The site on this mycobacterial helix-turn-helix domain-containing protein posed a problem of mixed chemistry. Its helices and loops offered leucine, isoleucine and methionine side chains to be covered, but interspersed them with arginine, glutamate and glutamine, which are costly to bury without a polar partner. The binder was a nanobody of 121 residues. All structures and binding effects here were computational predictions, with no experimental measurements behind them.

Target sequence: MTTPQRALLSIPEAIAELRISRTQLYRMRAQGRIRVLRLGHRVLVPYREIQRLIDEALAGTPSEAHGG

Starting nanobody: QVQLVETGGGSVQAGDSLTLSCAASERIDSIFLLGWYRQVPGKEREPVAALFIVSNGANYADSVEGRFTISRDNAKNTMYLRMSSLKPEDTAVYYCAAARIERSGRLYAYWGQGTQVTVSS

The two are predicted to dock like this:
């Protein structure tokens, strides 16, 4: 995948983009499902990390259906 | 269950354009990503294009950048892949996909059945 329009996302931006809660993002980070970059005092989510998560899940193992 | 149905595949010649469509049977509010993937027999399925729902941010594989455009029509609950300047190397089965993140933090994906695109030189 080529570089997206935004290479790094703030935590609020990542939450919005993934359509998840802040608590859920923190849980995913703690589980090692998504990695973050510390740049000075800021914690950022690389867009490439999001693409890696997506590609690994979509290429290797389709997840089970989850109805609400 | 959500079902995704691809249409618009076919045989064309190098240099032609072709537009694929992916219709969803129902809307899922938690979908954050729509995408197109392709697979050549004997090779792994590879990403082609992805569209983030909230930002409308589009991402493309290097091999298709500048030639393919992903888009969607919310009124029709349909996603598109406009492919121009097609090359024989673009020959593959194309799959649409939609993804959401479950409460567990795991990614869940819905897949279409695939549509064949064949590009002759």
């Amino acid at each position: 995948m080529t570089t997206p329009q935004r290479a790094l996302l703030s935590i609020p931006e990542a939450i919005a983009e993934l359509r998840i809660s802040r608590t859920q993002l923190y849980r995913m980070r703690a589980q090692g499902r998504i990695r973050v970059l510390r740049l000075g005092h800021r914690v950022l989510v690389p867009y490439r990390e999001i693409q890696r998560l997506i590609d690994e899940a979509l290429a290797g193992t389709p997840s089970e259906a989850h109805g609400g | 269950q959500v079902q995704l149905v691809e249409t618009g595949g076919g045989s064309v010649q190098a240099g032609d354009s072709l537009t694929l469509s992916c219709a969803a049977s129902e809307r899922i509010d938690s979908i954050f990503l729509l995408g197109w993937y392709r697979q050549v027999p004997g090779k792994e399925r590879e990403p082609v294009a992805a569209l983030f729902i909230v930002s409308n941010g589009a991402n493309y594989a290097d091999s298709v950048e500048g030639r393919f455009t992903i888009s969607r029509d919310n009124a029709k609950n349909t996603m598109y892949l406009r492919m121009s300047s097609l090359k024989p190397e673009d020959t593959a089965v194309y799959y649409c996909a939609a993804a959401r993140i479950e409460r567990s933090g795991r990614l869940y994906a819905y897949w279409g059945q695939g549509t064949q695109v064949t590009v002759s030189s």

Numbering runs sequentially along each chain and follows no antibody scheme. Every mutation was made in the binder, and each variant was built on and compared with the template, the best design up to that point.

N59F/E102Y/G105F put three aromatic rings into the starting design. N59 in CDR2 had grazed the target's N-terminus, Y47 and Q51. In CDR3, the E102 backbone had hydrogen-bonded to target Q24, and G105 had lain lightly against target Q24, M28, Q31 and R33. In silico, the variant's affinity declined relative to the template. It could not be placed reliably on the target, so no single ring could be blamed.

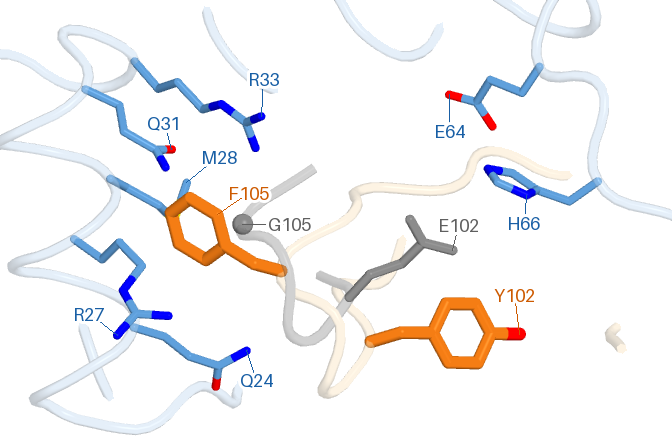
G105F and E102Y near target Q24, R27 and M28, with old side chains in gray, new ones in orange and target residues in blue. The close-ups each come from a single predicted structure, whose polar contacts are dashed; the text counts only contacts that most of the models share.

Y108S removed a CDR3 ring that had only brushed target E64, A65 and H66. Its predicted effect on binding was favorable, and the variant became the template. Serine made no steady contact, so no new interaction explained the gain. The tyrosine may have crowded the target's tail while contributing little.

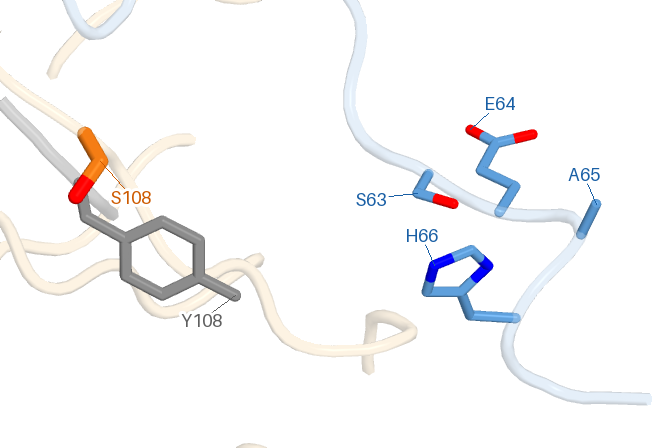
Y108S beside target S63, E64, A65 and H66.

N59L/E102P/L107R revisited the lightly engaged N59 and the backbone bond from E102, and changed a CDR3 leucine that had rested on target L53 and A57. What this did to modelled binding was reduce it sharply, leaving no dependable pose. Proline could have distorted the loop, or arginine could have brought charge onto a nonpolar patch.

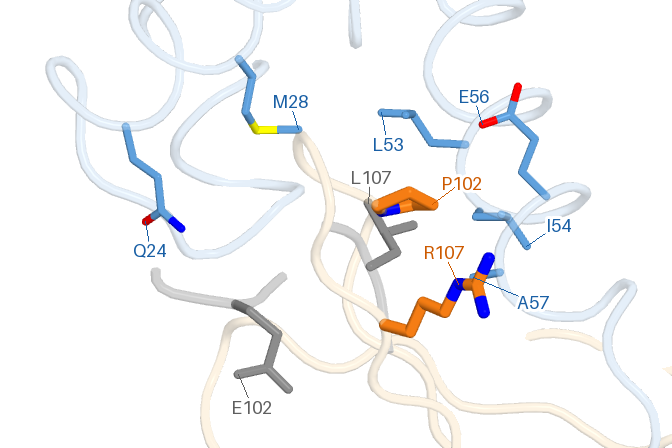
L107R and E102P laid onto the earlier design's pose, near target Q24, L53 and A57.

F52R/L107A changed that same leucine along with a CDR2 phenylalanine that had lain against target E17, Y47, I50 and I54. After these mutations, the binder showed a predicted gain in affinity, and both were carried forward. R52 formed a salt bridge with target E17 and both hydrogen-bonded to and leaned on target Y47, while A107 kept the leucine's contacts. Arginine plausibly suited this partly polar spot by pairing a long aliphatic stem with a charged tip, though it was not tested alone.

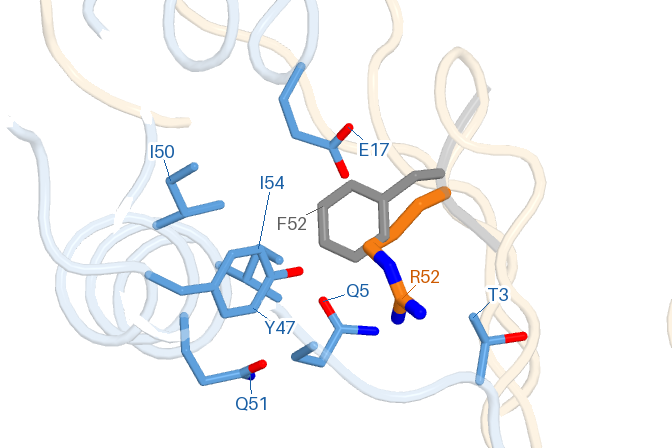
F52R among target E17, Y47, I50, Q51 and I54.

L33Y/E102L altered a CDR1 leucine touching target I54 and the glutamate whose backbone bound target Q24. Computed affinity improved, making this the template. Y33 reached target L58 as well as I54, L102 preserved the backbone bond, and binder R52 gained a hydrogen bond to target Q51. Broader coverage of the hydrophobic helix face was a likely contributor.

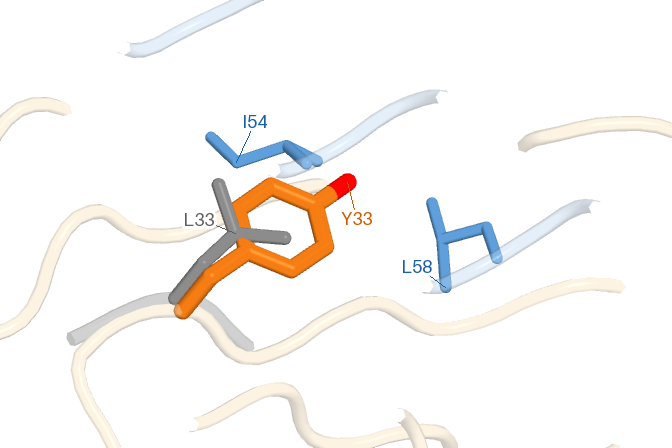
L33Y against target I54 and L58.

S30H/A99V/G105L enlarged three residues with only glancing contacts: S30 at target L18 and R19, A99 at target A57, and G105 around target Q24 and M28. The predicted effect was favorable, and all three entered the template. H30 stayed peripheral, but V99 settled onto target A57 and L58, and L105 onto target Q24, R27 and M28. The added nonpolar contact apparently outweighed the loss of backbone bonds from binder D29 to target R19 and from binder L102 to target Q24.

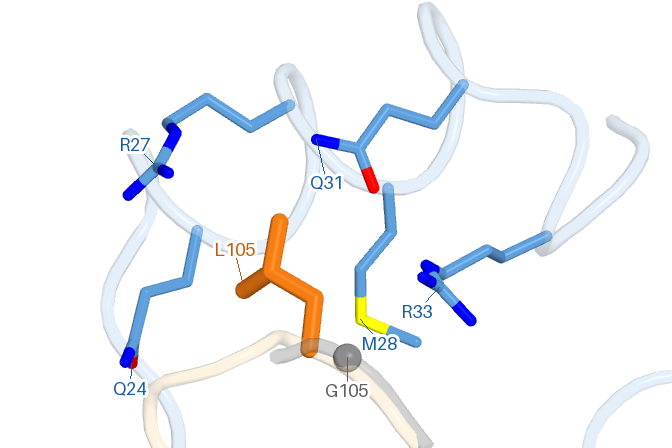
G105L beside target Q24, R27, M28, Q31 and R33.

I31F/V54G/I101V touched all three CDRs. The I31 backbone had bonded to target R19, V54 had covered target A16, E17 and R19, and I101 had nestled among target L18, I20 and M28. The mutations reduced predicted binding. F31 lost the bond, G54 kept only faint contact, and V101 no longer reached target L18. The binder's D29 bond to target R19 returned, but seemingly could not compensate.

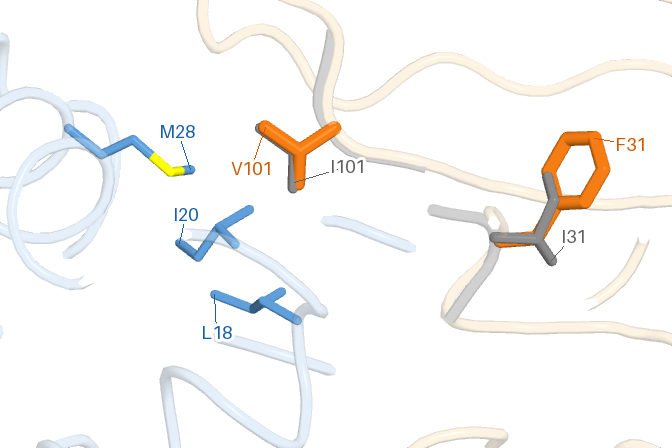
I101V and I31F, shown with target L18, I20 and M28.

I31V/V99L/A109G changed I31, with its bond to target R19, and two CDR3 residues seated on target A57 and L58. The binder showed a large loss in computed affinity and no trustworthy pose. Reshaping two neighbors on one helix may have spoiled the fit, but the cause remained unresolved.

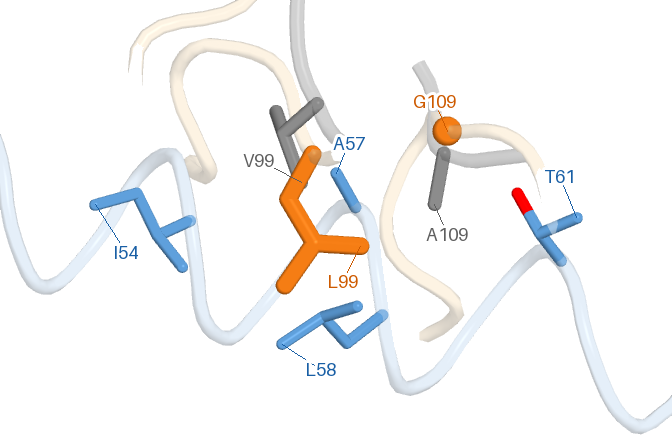
A109G and V99L laid onto the earlier design's pose, near target I54, A57 and L58.

I31L/A50V paired another replacement of I31 with a change at CDR2 A50, which had skimmed target M1. In silico, affinity fell far below the template's. V50 met target M1 more fully, but L31 lost the bond to target R19, binder R52 lost its bonds to target Y47 and Q51, and framework Y37 left target L58. Such scattered losses suggested that the binder had shifted.

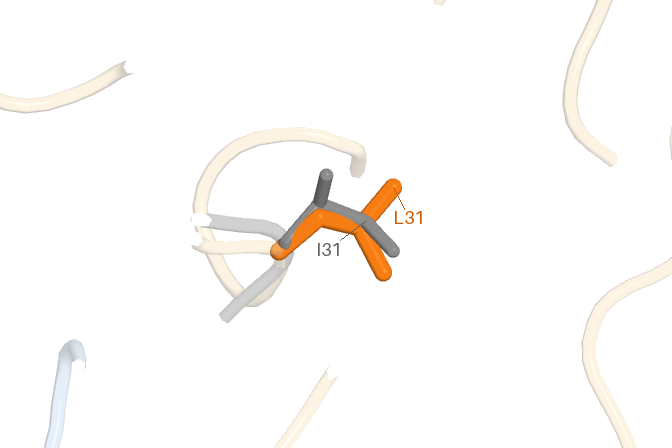
I31L, with no target residue close enough to be drawn.

F32T/I101Y replaced the CDR1 ring spanning target L18, R19 and I54, and the isoleucine among target L18, I20 and M28. The predicted effect was strongly unfavorable. T32 hydrogen-bonded to the backbone of target L18 but gave up R19 and I54, Y101 lost target M28, and binder I31 lost its backbone bond. One new polar contact was probably poor payment for that much packing.

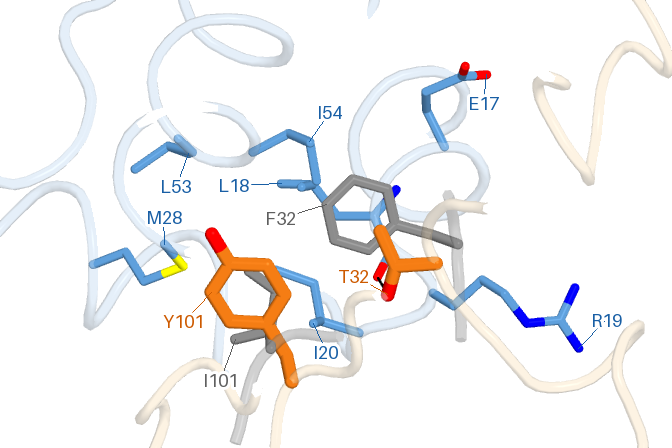
F32T and I101Y among target L18, R19, I20, M28 and I54.

H30T/F32V changed the same ring and the histidine at the fringe of target L18 and R19. This greatly reduced modelled binding. T30 remained marginal, and V32 held target L18 and R19 but fell short of I54. Hydrophobic character without the ring's reach appeared insufficient.

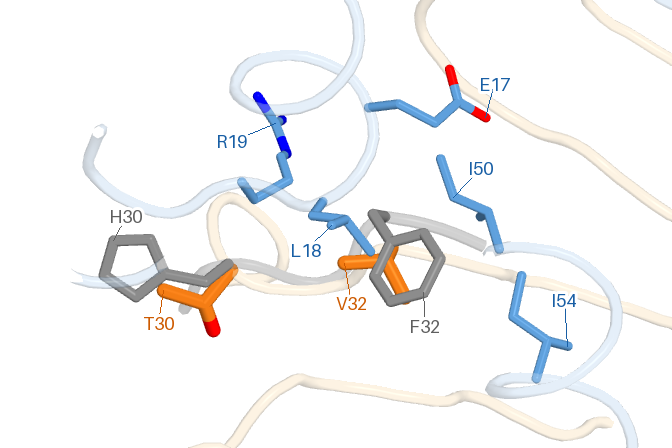
F32V and H30T near target L18, R19 and I54.

H30D/I53D placed acids at two positions that had scarcely met target R19. The binder showed a predicted loss in affinity. D53 did form a salt bridge with that arginine, but binder V54 lost its contact with it, and D30 stayed peripheral. An exposed ion pair may not have repaid the lost packing and the cost of shedding water.

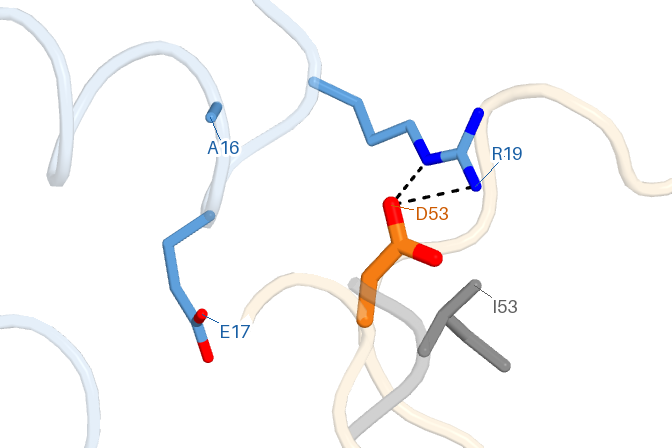
I53D near target A16, E17 and R19.

F32A/L105G stripped away the ring on target L18, R19 and I54 and the leucine on target Q24, R27 and M28. Computed affinity declined steeply. A32 retained only target L18, G105 made little contact, and the I31 bond disappeared. Backbone bonds returned at binder D29, L102 and S104, suggesting that such bonds could not substitute for side-chain burial here.

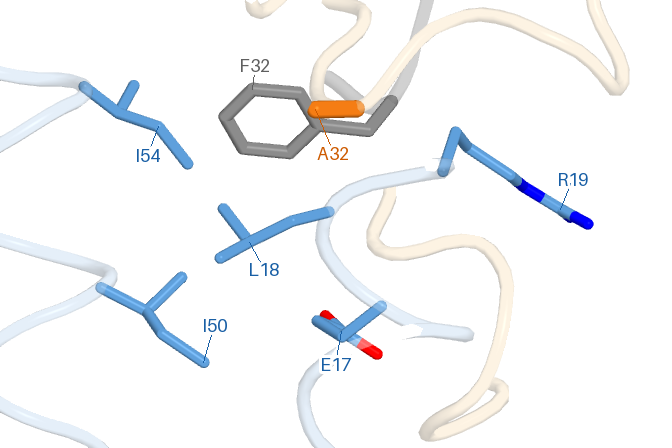
F32A with target L18, R19, I50 and I54.

H30G deleted the side chain at the edge of target L18 and R19. The predicted effect was essentially null, and the template kept its histidine. Glycine made the same faint contacts, implying that the earlier gain from S30H/A99V/G105L came mostly from the CDR3 changes.

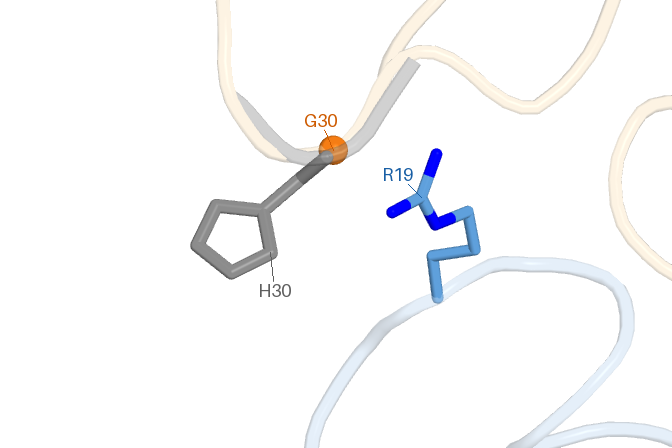
H30G beside target R19.

Y33L/S108E reverted the tyrosine on target I54 and L58 and charged a serine that now grazed target A57. The pair reduced predicted binding. L33 touched only target I54, binder R52 lost its bond to target Q51, and binder V99 left target A57, while E108 gained nothing. This largely mirrored the arrival of Y33 and supported its value, although the glutamate could have contributed.

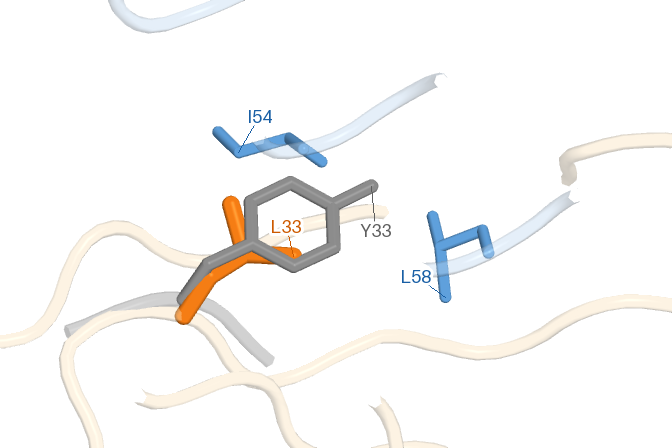
Y33L next to target I54 and L58.

I31F/F32A moved the CDR1 ring one position back, altering both the residue bonded to target R19 and the one spanning target L18, R19 and I54. The binder showed a large predicted loss in affinity. F31 hardly met the target, A32 kept only target L18, and binder Y37, V54 and A107 lost contacts too. The ring evidently could not do its job from the neighboring position.

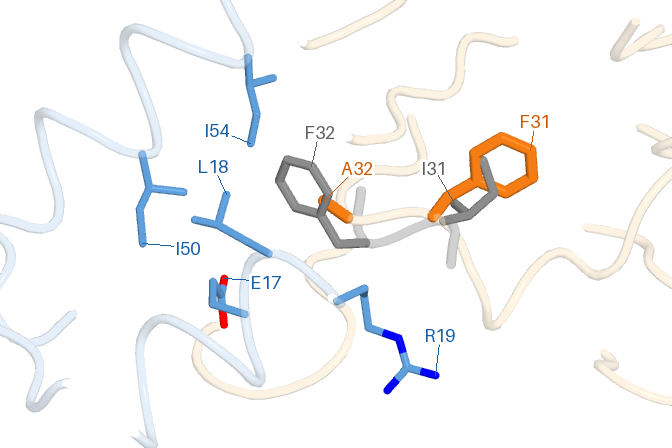
F32A and I31F, shown with target L18, R19 and I54.

S104T/A107S changed a CDR3 serine loosely adjoining target Q31 and R33 and the alanine on target L53. In silico, affinity was on par with the template, which was retained. T104 remained marginal, while S107 kept its contact and added a hydrogen bond to the backbone of target L53. That bond may merely have replaced one to water.

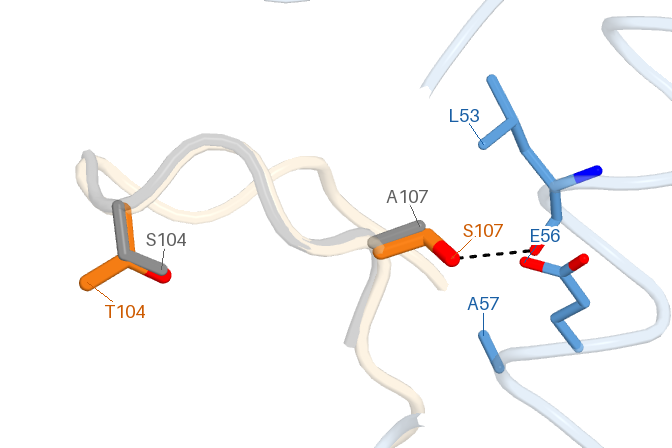
A107S and S104T, shown with target L53, E56 and A57.

I31F/F32A/I101V combined the two CDR1 changes at target L18, R19 and I54 with shortening of the isoleucine among target L18, I20 and M28. The modelled effect was strongly unfavorable. V101 kept all three partners this time, but F31 again lacked the backbone bond and A32 touched only target L18. Since I31F/F32A had fared similarly without I101V, the damage probably lay in CDR1.

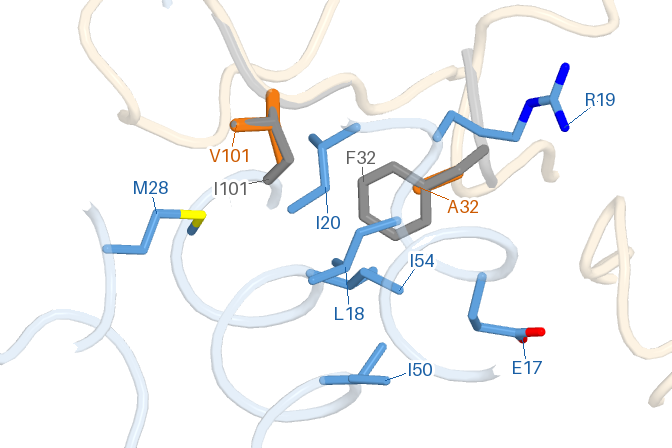
F32A and I101V among target L18, R19, I20, M28 and I54.

V99I added one carbon to the valine on target A57 and L58. It did essentially nothing to predicted binding and was not kept. I99 also reached target I54, but binder A109 lost target L58, so contact seemed to be redistributed rather than increased.

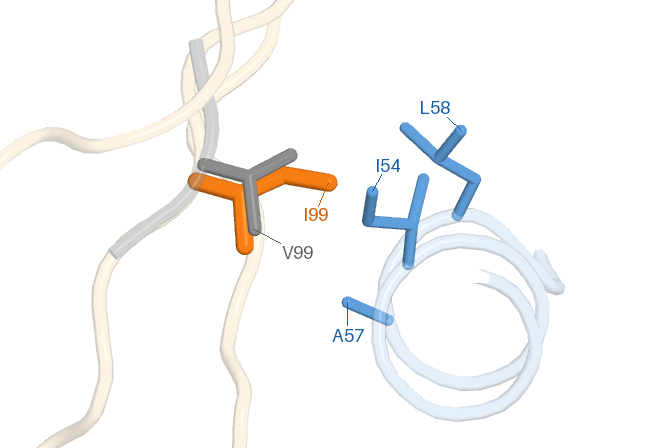
V99I against target I54, A57 and L58.

The best design overall carried S30H/L33Y/F52R/A99V/E102L/G105L/L107A/Y108S. It was predicted to bind far better than the starting nanobody, with a confidently modelled interface.

Final sequence: QVQLVETGGGSVQAGDSLTLSCAASERIDHIFYLGWYRQVPGKEREPVAALRIVSNGANYADSVEGRFTISRDNAKNTMYLRMSSLKPEDTAVYYCAAVRILRSLRASAYWGQGTQVTVSS

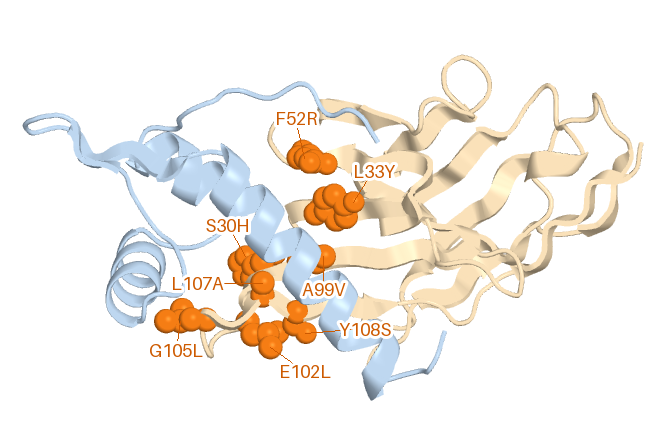
The final complex, with the target in pale blue, the binder in pale orange and side chains that differ from the start as orange spheres.

The predictions favored continuous nonpolar coverage of this target. They favored phenylalanine at binder position 32, bridging target L18, R19 and I54; every variant with a smaller residue there fared much worse, though each carried other mutations. Target I54, A57 and L58 suited tyrosine at binder 33 and valine or isoleucine at 99, supported by Y37, A109 and W111. The patch around target I20, R27 and M28 suited the binder's I101 and L105. Among polar contacts, the models favored keeping binder I31 with its backbone bond to target R19, S55 bonded to target E17, and R52, whose final hydrogen bonds went to target Y47 and Q51.

Small residues sufficed at binder 107 and 108, and position 30 appeared tolerant. The predictions argued against shrinking the central hydrophobic side chains, replacing I31, adding several rings at once, or trading packing for an extra hydrogen bond or salt bridge. Two like-charge pairings remained untested, binder R72 near target R19 and binder R106 near target R33.